Side-chain swaps in an antibody Fv against a predicted adenylate cyclase from Methanobacteriales

The target, possibly one domain of the enzyme: MIEVEVKAKISSGDEVSERIISLGGRHVSDEEQTDIYFNAPHRDFAETDEALRIRKTGERTFITYKGPKIDDRSKTRKELEVEVADAETAAGILESLGFRRVRDVLKERRTYSLEDFTISIDTVRGLGTYLEIERDLPDGSDYGDALSEIFELYRKLGVSEGFERKSYLELLEAEAE

The starting Fv, its heavy (HC) and light (LC) chains each numbered sequentially: VH: EVQLVESGGGLVQPGGSLRLSCAASGFTLRNAAIHWVRQAPGKGLEWVGLINPSLGQTIYDPKFQDRATISADNSKNTAYLQMNSLRAEDTAVYYCARLTDYGFDYWGQGTLVTVSS VL: DIQMTQSPSSLSASVGDRVTITCRASRDIIEFLNWYQQKPGKAPKVLIYYADSLYEGVPSRFSGSGSGTDYTLTISSLQPEDFATYYCLQGLNNSRTFGQGTKVEIK

In silico complex, binder last:
């Protein structure tokens, strides 16, 4: 399955949440996510467009590797992800191999389901509020129609601008300058 | 430094075959999408196809689908374009390019394929 | 397949002229359109991505605009180094489609 995802900065998560519900969307979950990002000792992930993180979400912890973006239309990347029992031990393993922590991304995520769409409202520490709409497609699918449908849903939610292709990590790094 | 270097061009008779190489450096090919674009002498750019090894995806423009095969060898960090049943109209410079958020901002210098008897 | 119709196919202009090149897509491509410059014997270089965003290092005299099916590249004051061939490229589909190209020649 391939995820097709579009992100936009928004001014009010509560207004968008109300519109999601009025369109027949259903609330799925609220979670706090702490993402601890690492850089490699032998290459610079900012230059290679890679990412390595430990994510704590609820009571669960994951290690995720993301390869370079392979599509300029959506945030599609190769992902390898595994659940681990302990975030501090996992971080210690990576640090012992020479990986360095570079930044944490902290956010509160409200997730909604509407038809085939997953809709997330993120309040990201240091950045503000963002809306992400995504849809899964079979491997080998052409994404053009799915993108058109996602942008139409943005219009129905009252969002016509603020579309963002940078990750939260990239946005936080840009503001630190 | 990200670099792409094409090779394997040359003179080929009609009906023949060629295998072009795109050697990548500065990134891991397995985690990237590589596109092939060609340009006949004095003509415009024409998209041929792509390989995305991490998704197991190869996509071709329909006009090449019967005669082209794009593949990758991750151990050599190299992508390939195999062209079969070559015709005079396949005479072109063949480029490989990496797709990023900015479109194709990493291109090789191209390799010339000439199909002539 | 999405077809791209680029016009004009060629134009002659003088240094300092304002130059406008257009691309029309056969369907709404939601600003998934890039512009490329190519000089003889060289690989293309990206100028504009996502319809109106200027690639790093590209002079500010280049600008992109448009939405839906109609897109425009503008060179506000043509310079000697701008005599080249320009291509639009749609990126909505997995397959990509270039416009036919516009050759900008010195008058």
């Amino acid at each position: 399955m391939i995820e097709v995802e579009v992100k936009a900065k928004i001014s009010s998560g509560d207004e968008v949440s109300e519109r999601i519900i009025s369109l027949g969307g259903r609330h799925v979950s609220d979670e706090e996510q702490t993402d601890i990002y690492f850089n490699a000792p032998h290459r610079d992930f900012a230059e290679t467009d890679e990412a390595l993180r430990i994510r704590k979400t609820g009571e669960r912890t994951f290690i995720t590797y993301k390869g370079p973006k392979i599509d300029d239309r959506s945030k599609t990347r190769k992902e390898l992800e595994v659940e681990v029992a302990d975030a501090e031990t996992a971080a210690g393993i990576l640090e012992s191999l020479g990986f360095r922590r570079v930044r944490d991304v902290l956010k509160e995520r409200r997730t909604y389901s509407l038809e085939d769409f997953t809709i997330s409202i993120d309040t990201v520490r240091g950045l503000g509020t963002y809306l992400e709409i995504e849809r899964d497609l079979p491997d080998g699918s052409d994404y053009g129609d799915a993108l058109s449908e996602i942008f139409e849903l943005y219009r129905k939610l009252g969002v016509s601008e603020g579309f963002e292709r940078k990750s939260y990590l990239e946005l936080l790094e840009a503001e630190a300058e | 430094e990200v670099q792409l270097v094409e090779s394997g061009g040359g003179l080929v008779q009609p009906g023949g075959s060629l295998r072009l190489s795109c050697a990548a450096s500065g990134f891991t090919l397995r985690n990237a999408a590589i596109h092939w674009v060609r340009q006949a002498p004095g003509k415009g750019l024409e998209w041929v196809g792509l390989i995305n090894p991490s998704l197991g995806q190869t996509i071709y423009d329909p006009k090449f689908q019967d005669r082209a095969t794009i593949s990758a060898d991750n151990s050599k960090n190299t992508a390939y374009l195999q062209m079969n049943s070559l015709r005079a109209e396949d005479t072109a410079v063949y480029y490989c390019a990496r797709l990023t958020d900015y479109g194709f901002d990493y291109w090789g210098q191209g390799t010339l394929v000439t199909v002539s008897s | 397949d999405i077809q791209m119709t680029q016009s004009p196919s060629s134009l002659s202009a003088s240094v300092g002229d304002r130059v406008t090149i257009t691309c029309r897509a056969s369907r709404d491509i939601i600003e998934f359109l890039n512009w490329y410059q190519q000089k003889p014997g060289k690989a293309p270089k990206v100028l504009i991505y996502y319809a109106d965003s200027l690639y790093e290092g590209v002079p500010s005299r280049f600008s992109g605009s448009g939405s839906g099916t109609d897109y425009t590249l503008t060179i506000s004051s043509l310079q000697p180094e701008d005599f080249a061939t320009y291509y639009c490229l749609q990126g909505l589909n997995n397959s990509r489609t270039f416009g036919q190209g516009t050759k900008v020649e010195i008058k």

However plausible they seem, all the structures and binding effects here were computed, not measured.

The first round made LC F32N + LC L92A. LC F32 had rested against target R73, L147 and F151, and LC L92 against target G144 and L147, its backbone hydrogen-bonded to R73. The variant ranked far lower and could not be placed reliably on the target. Shrinking both side chains probably stripped the cover from a hydrophobic patch.

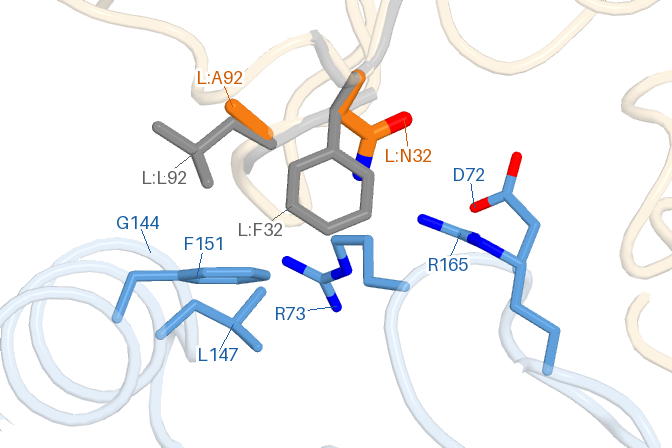
LC F32N + LC L92A, overlaid on the earlier pose near target R73, L147 and F151, with old side chains gray, new ones orange and target residues blue. Dashes in these pictures mark polar contacts in a single prediction; the text counts only contacts that most of the models share.

Next came LC N93S + LC N94D. Both asparagines had touched target D142 and hydrogen-bonded to R73, LC N93 through its backbone. This pair ranked higher and was carried forward. LC S93 made only glancing contacts, but LC D94 formed a salt bridge with target R73 and hydrogen-bonded to the backbone of Y143. The charge pairing may have outweighed repulsion from nearby target D142.

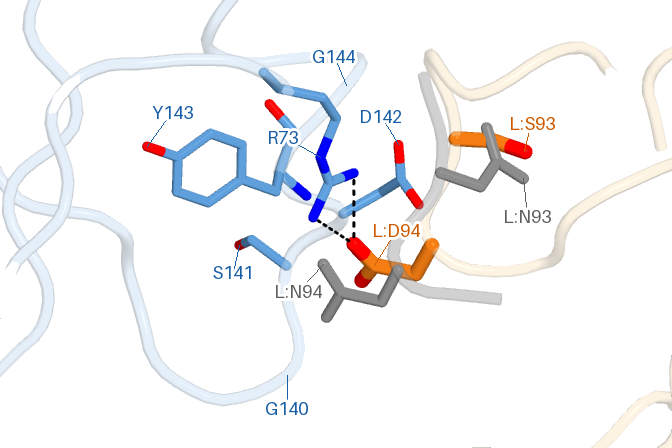
LC N93S + LC N94D beside target R73, D142 and Y143.

Round three combined HC A33W + LC S93N + LC R96T. HC A33 had grazed target I70, LC S93 had brushed R73, D142 and G144, and LC R96 had a salt bridge to target D72. The design ranked far lower, with no dependable binding position. Since asparagine at LC 93 had been accommodated before, tryptophan's bulk or the loss of arginine's charge seemed likelier causes.

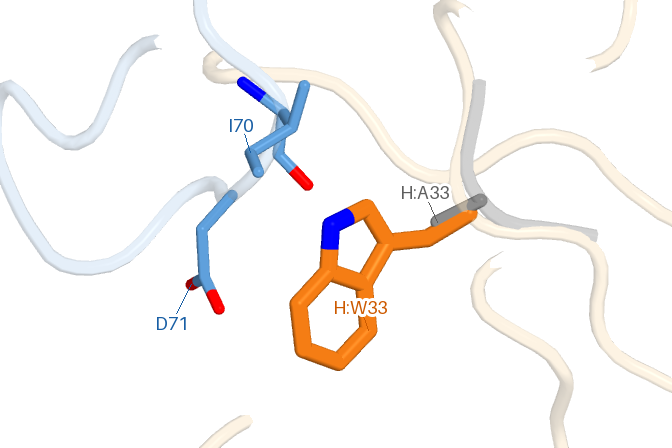
HC A33W, overlaid on the earlier pose near target I70 and D71.

LC I30V + LC L92V altered the residues lying against target S148 and F151, and G144 and L147, respectively. The result ranked far lower, and its placement was uncertain. Valine is also hydrophobic but shorter, so reach may matter along this target helix.

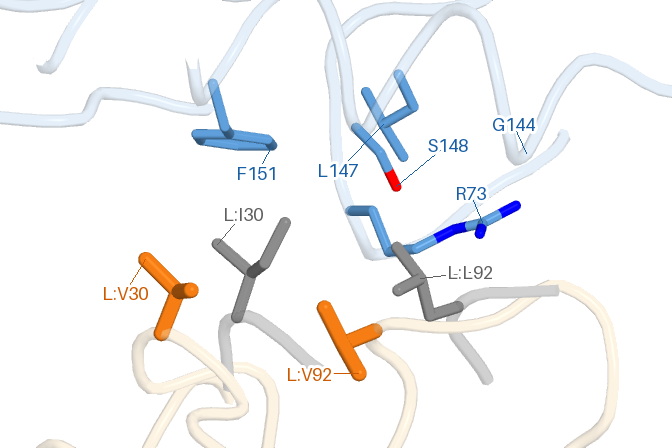
LC I30V + LC L92V near target G144, L147, S148 and F151.

In HC D101H + LC D94N, two aspartates were replaced. HC D101 had paired with target K69 while sitting near the like-charged D49, and LC D94 had paired with target R73. The variant ranked lower. HC H101 only skimmed the surface, and LC N94 held target R73 by a hydrogen bond instead. Losing both salt bridges was the likely cost.

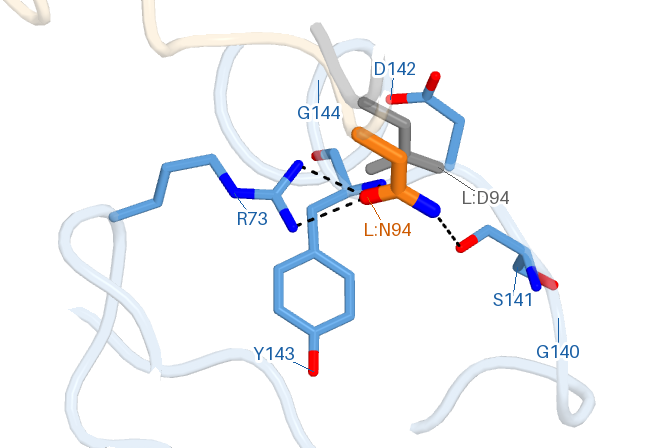
LC D94N near target R73, S141, D142 and Y143.

Round six made HC S54L + HC D101K + LC I30Y. HC S54 had grazed target I70, HC D101 had bridged to target K69, and LC I30 had touched target S148 and F151. The trio ranked higher and became the best design so far. HC L54 settled against target I70, R77 and K78, and HC K101 formed salt bridges with target D49 and E170. LC Y30 added contact with target L147 and a hydrogen bond to S148. Fuller packing and a better charge match could both have contributed.

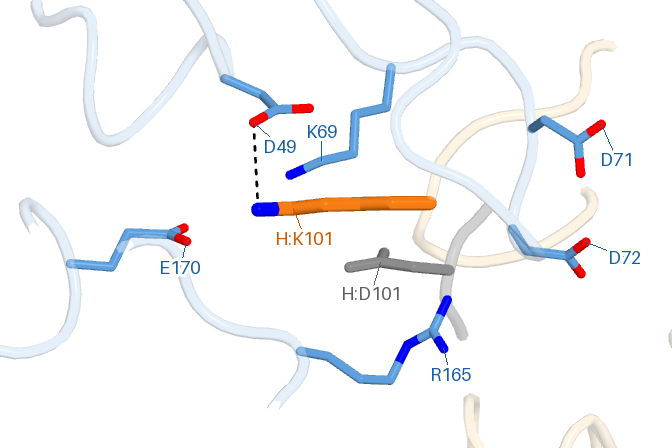
HC D101K among target D49, K69 and E170.

HC R30D + HC Q57K changed an arginine with no lasting target contact and a glutamine that brushed target I2. Ranking higher, this design became the new best. HC D30 still had no steady partner, and HC K57 only grazed target L137 and S141, so direct contacts did not explain the gain.

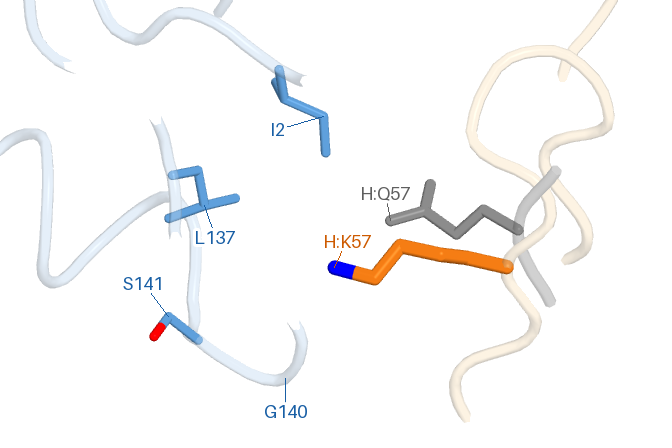
HC Q57K near target I2, L137 and S141.

Round eight tried HC L99Q + LC F32Y. HC L99 had lain against target D71 and D72, and LC F32 against target R73, L147 and F151. The pair ranked lower. LC Y32 kept those neighbors and reached target R165, while HC Q99 exchanged its packing for a hydrogen bond to target D72, perhaps a poor trade.

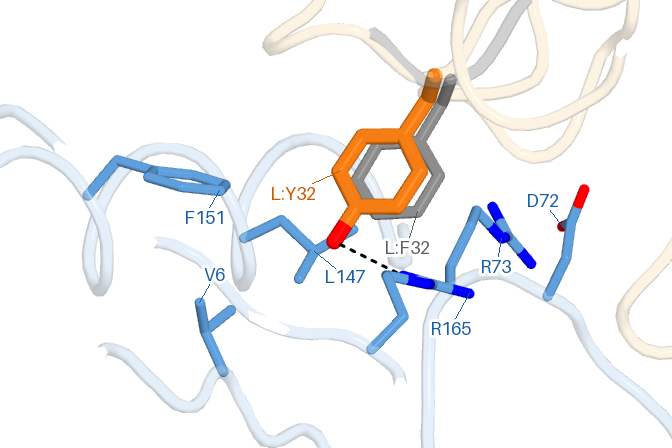
LC F32Y near target R73, L147, F151 and R165.

HC N31E + HC T100R + LC D94Y followed. HC N31 had lightly touched target I70 and K78, HC T100 had skimmed target K69, D71 and D72, and LC D94 had bridged to target R73. This combination ranked lower. HC E31 grazed target I70 and HC R100 met target P68, but LC Y94 merely leaned on target R73. As with asparagine there, the missing negative charge was a plausible cause.

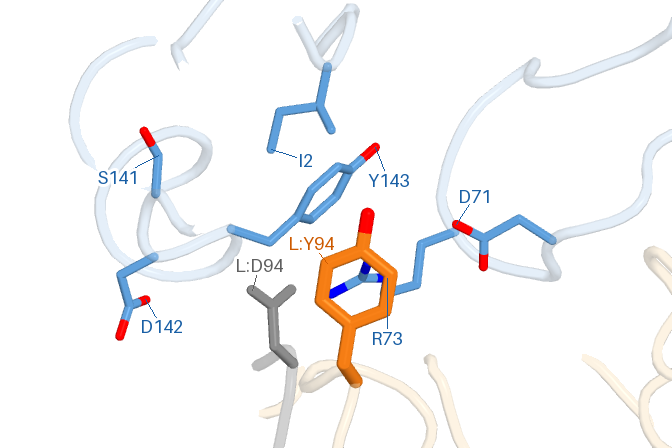
LC D94Y beside target R73, D142 and Y143.

Round ten made HC N31I + HC L99Q, replacing light contacts with target I70 and K78 and leucine's packing against target D71 and D72. It ranked lower. HC I31 reached target P68, but HC Q99 made only faint contact, and LC R96 lost its salt bridge to target D72. Leucine may help seat this target loop.

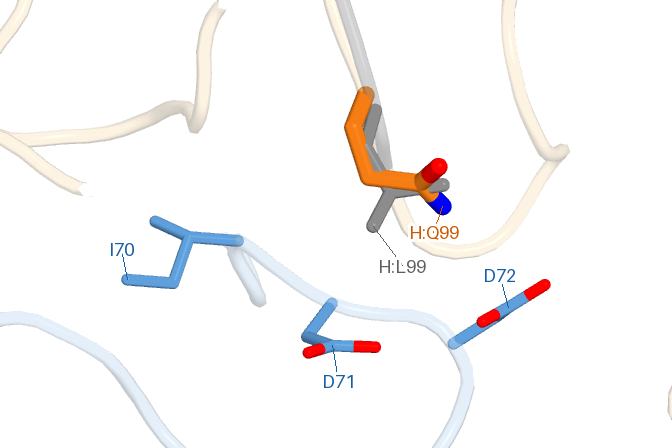
HC L99Q near target I70, D71 and D72.

Before HC K101H + HC G103N, the lysine had bridged to target D49 and E170 and the glycine had grazed target D72. The swaps ranked lower. HC H101 touched target D49 without either salt bridge, and HC N103 found no steady partner. Histidine, shorter and mostly neutral, was probably a poor substitute for lysine.

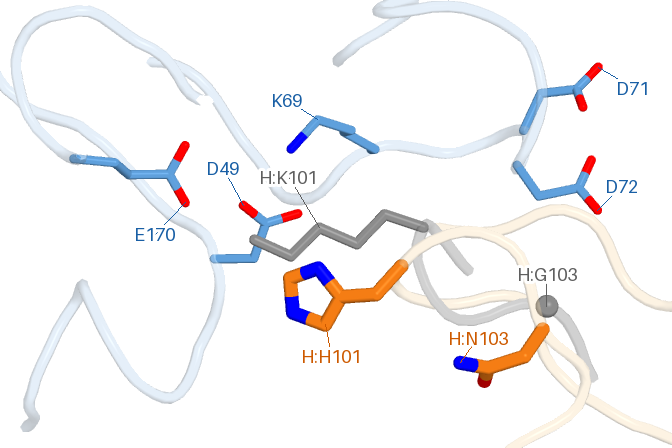
HC K101H + HC G103N near target D49, D72 and E170.

In HC N52I + LC F32Y, the asparagine had brushed target I70 and the phenylalanine had covered target R73, L147 and F151. The variant ranked about the same and was not kept. HC I52 still only brushed target I70. LC Y32 hydrogen-bonded to target R165 and the R73 backbone but lost its hydrophobic neighbors. Tyrosine thus seemed tolerable, pointing to HC L99Q as the liability in round eight.

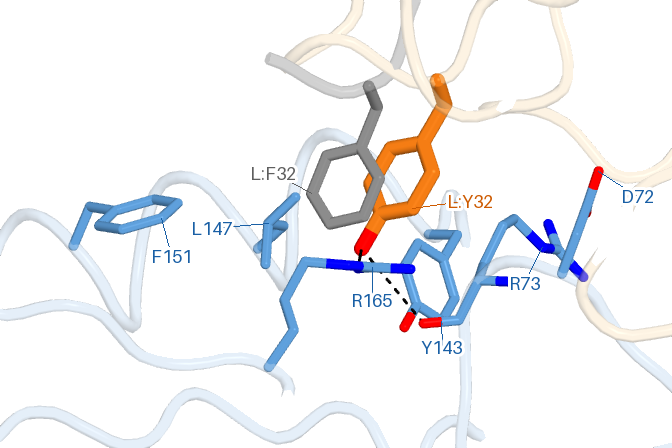
LC F32Y near target R73, L147, F151 and R165.

HC L99N + LC Y30V replaced the residues resting on target D71 and D72 and on target S148 and F151. The design ranked far lower. HC N99 only skimmed its loop, and LC V30 touched target L147 instead of the tyrosine's partners. Both shifts suggested looser packing.

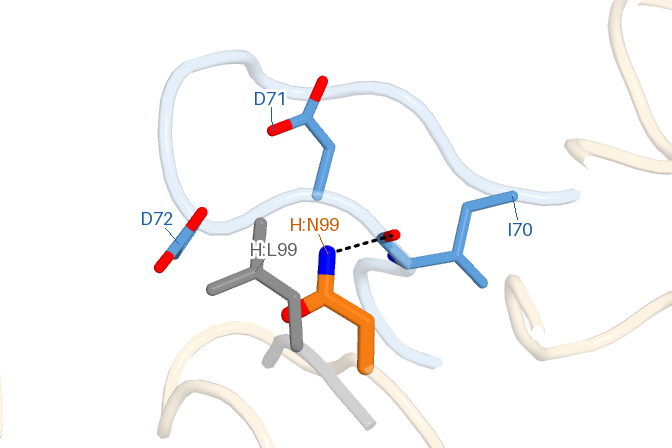
HC L99N near target I70, D71 and D72.

Round fourteen made HC A33M + HC L99F + LC R27H. HC A33 had grazed target I70, HC L99 had met target D71 and D72, and LC R27 had a salt bridge to target D145 and a hydrogen bond to S148. These swaps ranked far lower. HC M33 pressed on target I70 and D71 and HC F99 on target D72, while LC H27 lost steady contact and LC R96 lost its bridge to target D72. Crowding of the loop, the lost charge pairs or both could have been responsible.

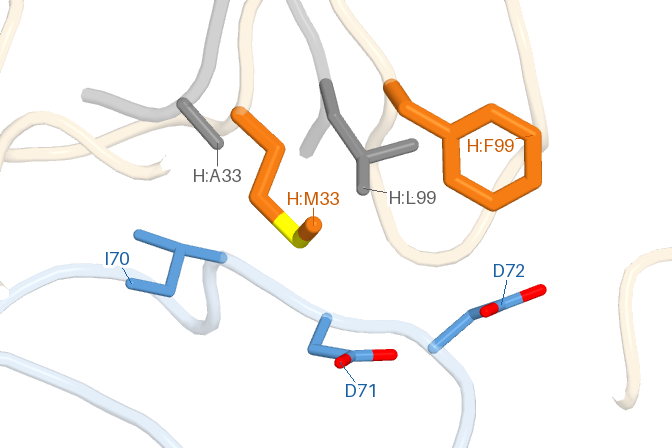
HC A33M + HC L99F near target I70, D71 and D72.

LC N34G + LC L92I changed an asparagine that grazed target D72 and the leucine against target G144 and L147. The ranking was essentially unchanged, and neither swap was kept. LC G34 had no steady contact. LC I92 retained the backbone hydrogen bond to target R73 and lay against Y143 and G144. Matching leucine's size may have sufficed, where alanine and valine had fallen short.

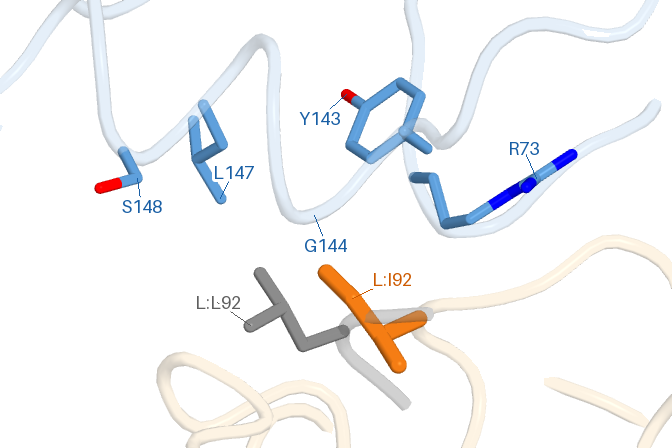
LC L92I near target R73, Y143, G144 and L147.

The best design overall came from round seven and ranked far higher than the start, with a confidently predicted interface. It carried HC R30D + HC S54L + HC Q57K + HC D101K and LC I30Y + LC N93S + LC N94D.

Its sequence: VH: EVQLVESGGGLVQPGGSLRLSCAASGFTLDNAAIHWVRQAPGKGLEWVGLINPLLGKTIYDPKFQDRATISADNSKNTAYLQMNSLRAEDTAVYYCARLTKYGFDYWGQGTLVTVSS VL: DIQMTQSPSSLSASVGDRVTITCRASRDIYEFLNWYQQKPGKAPKVLIYYADSLYEGVPSRFSGSGSGTDYTLTISSLQPEDFATYYCLQGLSDSRTFGQGTKVEIK

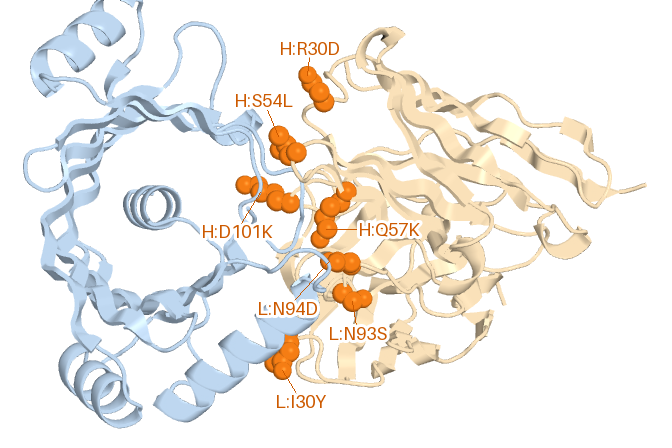
The final complex, with the target pale blue, the binder pale orange and side chains that differ from the start as orange spheres.

Because every round combined swaps, single-position preferences remain inferences. The predictions favor substantial hydrophobic cover for the target helix bearing G144, L147 and F151: tyrosine at LC 30, an aromatic ring at LC 32, and leucine or isoleucine at LC 92. On the heavy chain they favor leucine at HC 54 beside target I70 and R77, and at HC 99 against target D71 and D72.

Around this packing, they favor matched charges: LC D94 for target R73, HC K101 for target D49 and E170, LC R96 for target D71 and D72, and LC R27 for target D145. They weigh against neutralizing these residues, shrinking LC 30, 32 or 92, putting a polar or aromatic side chain at HC 99, and adding bulk at HC 33.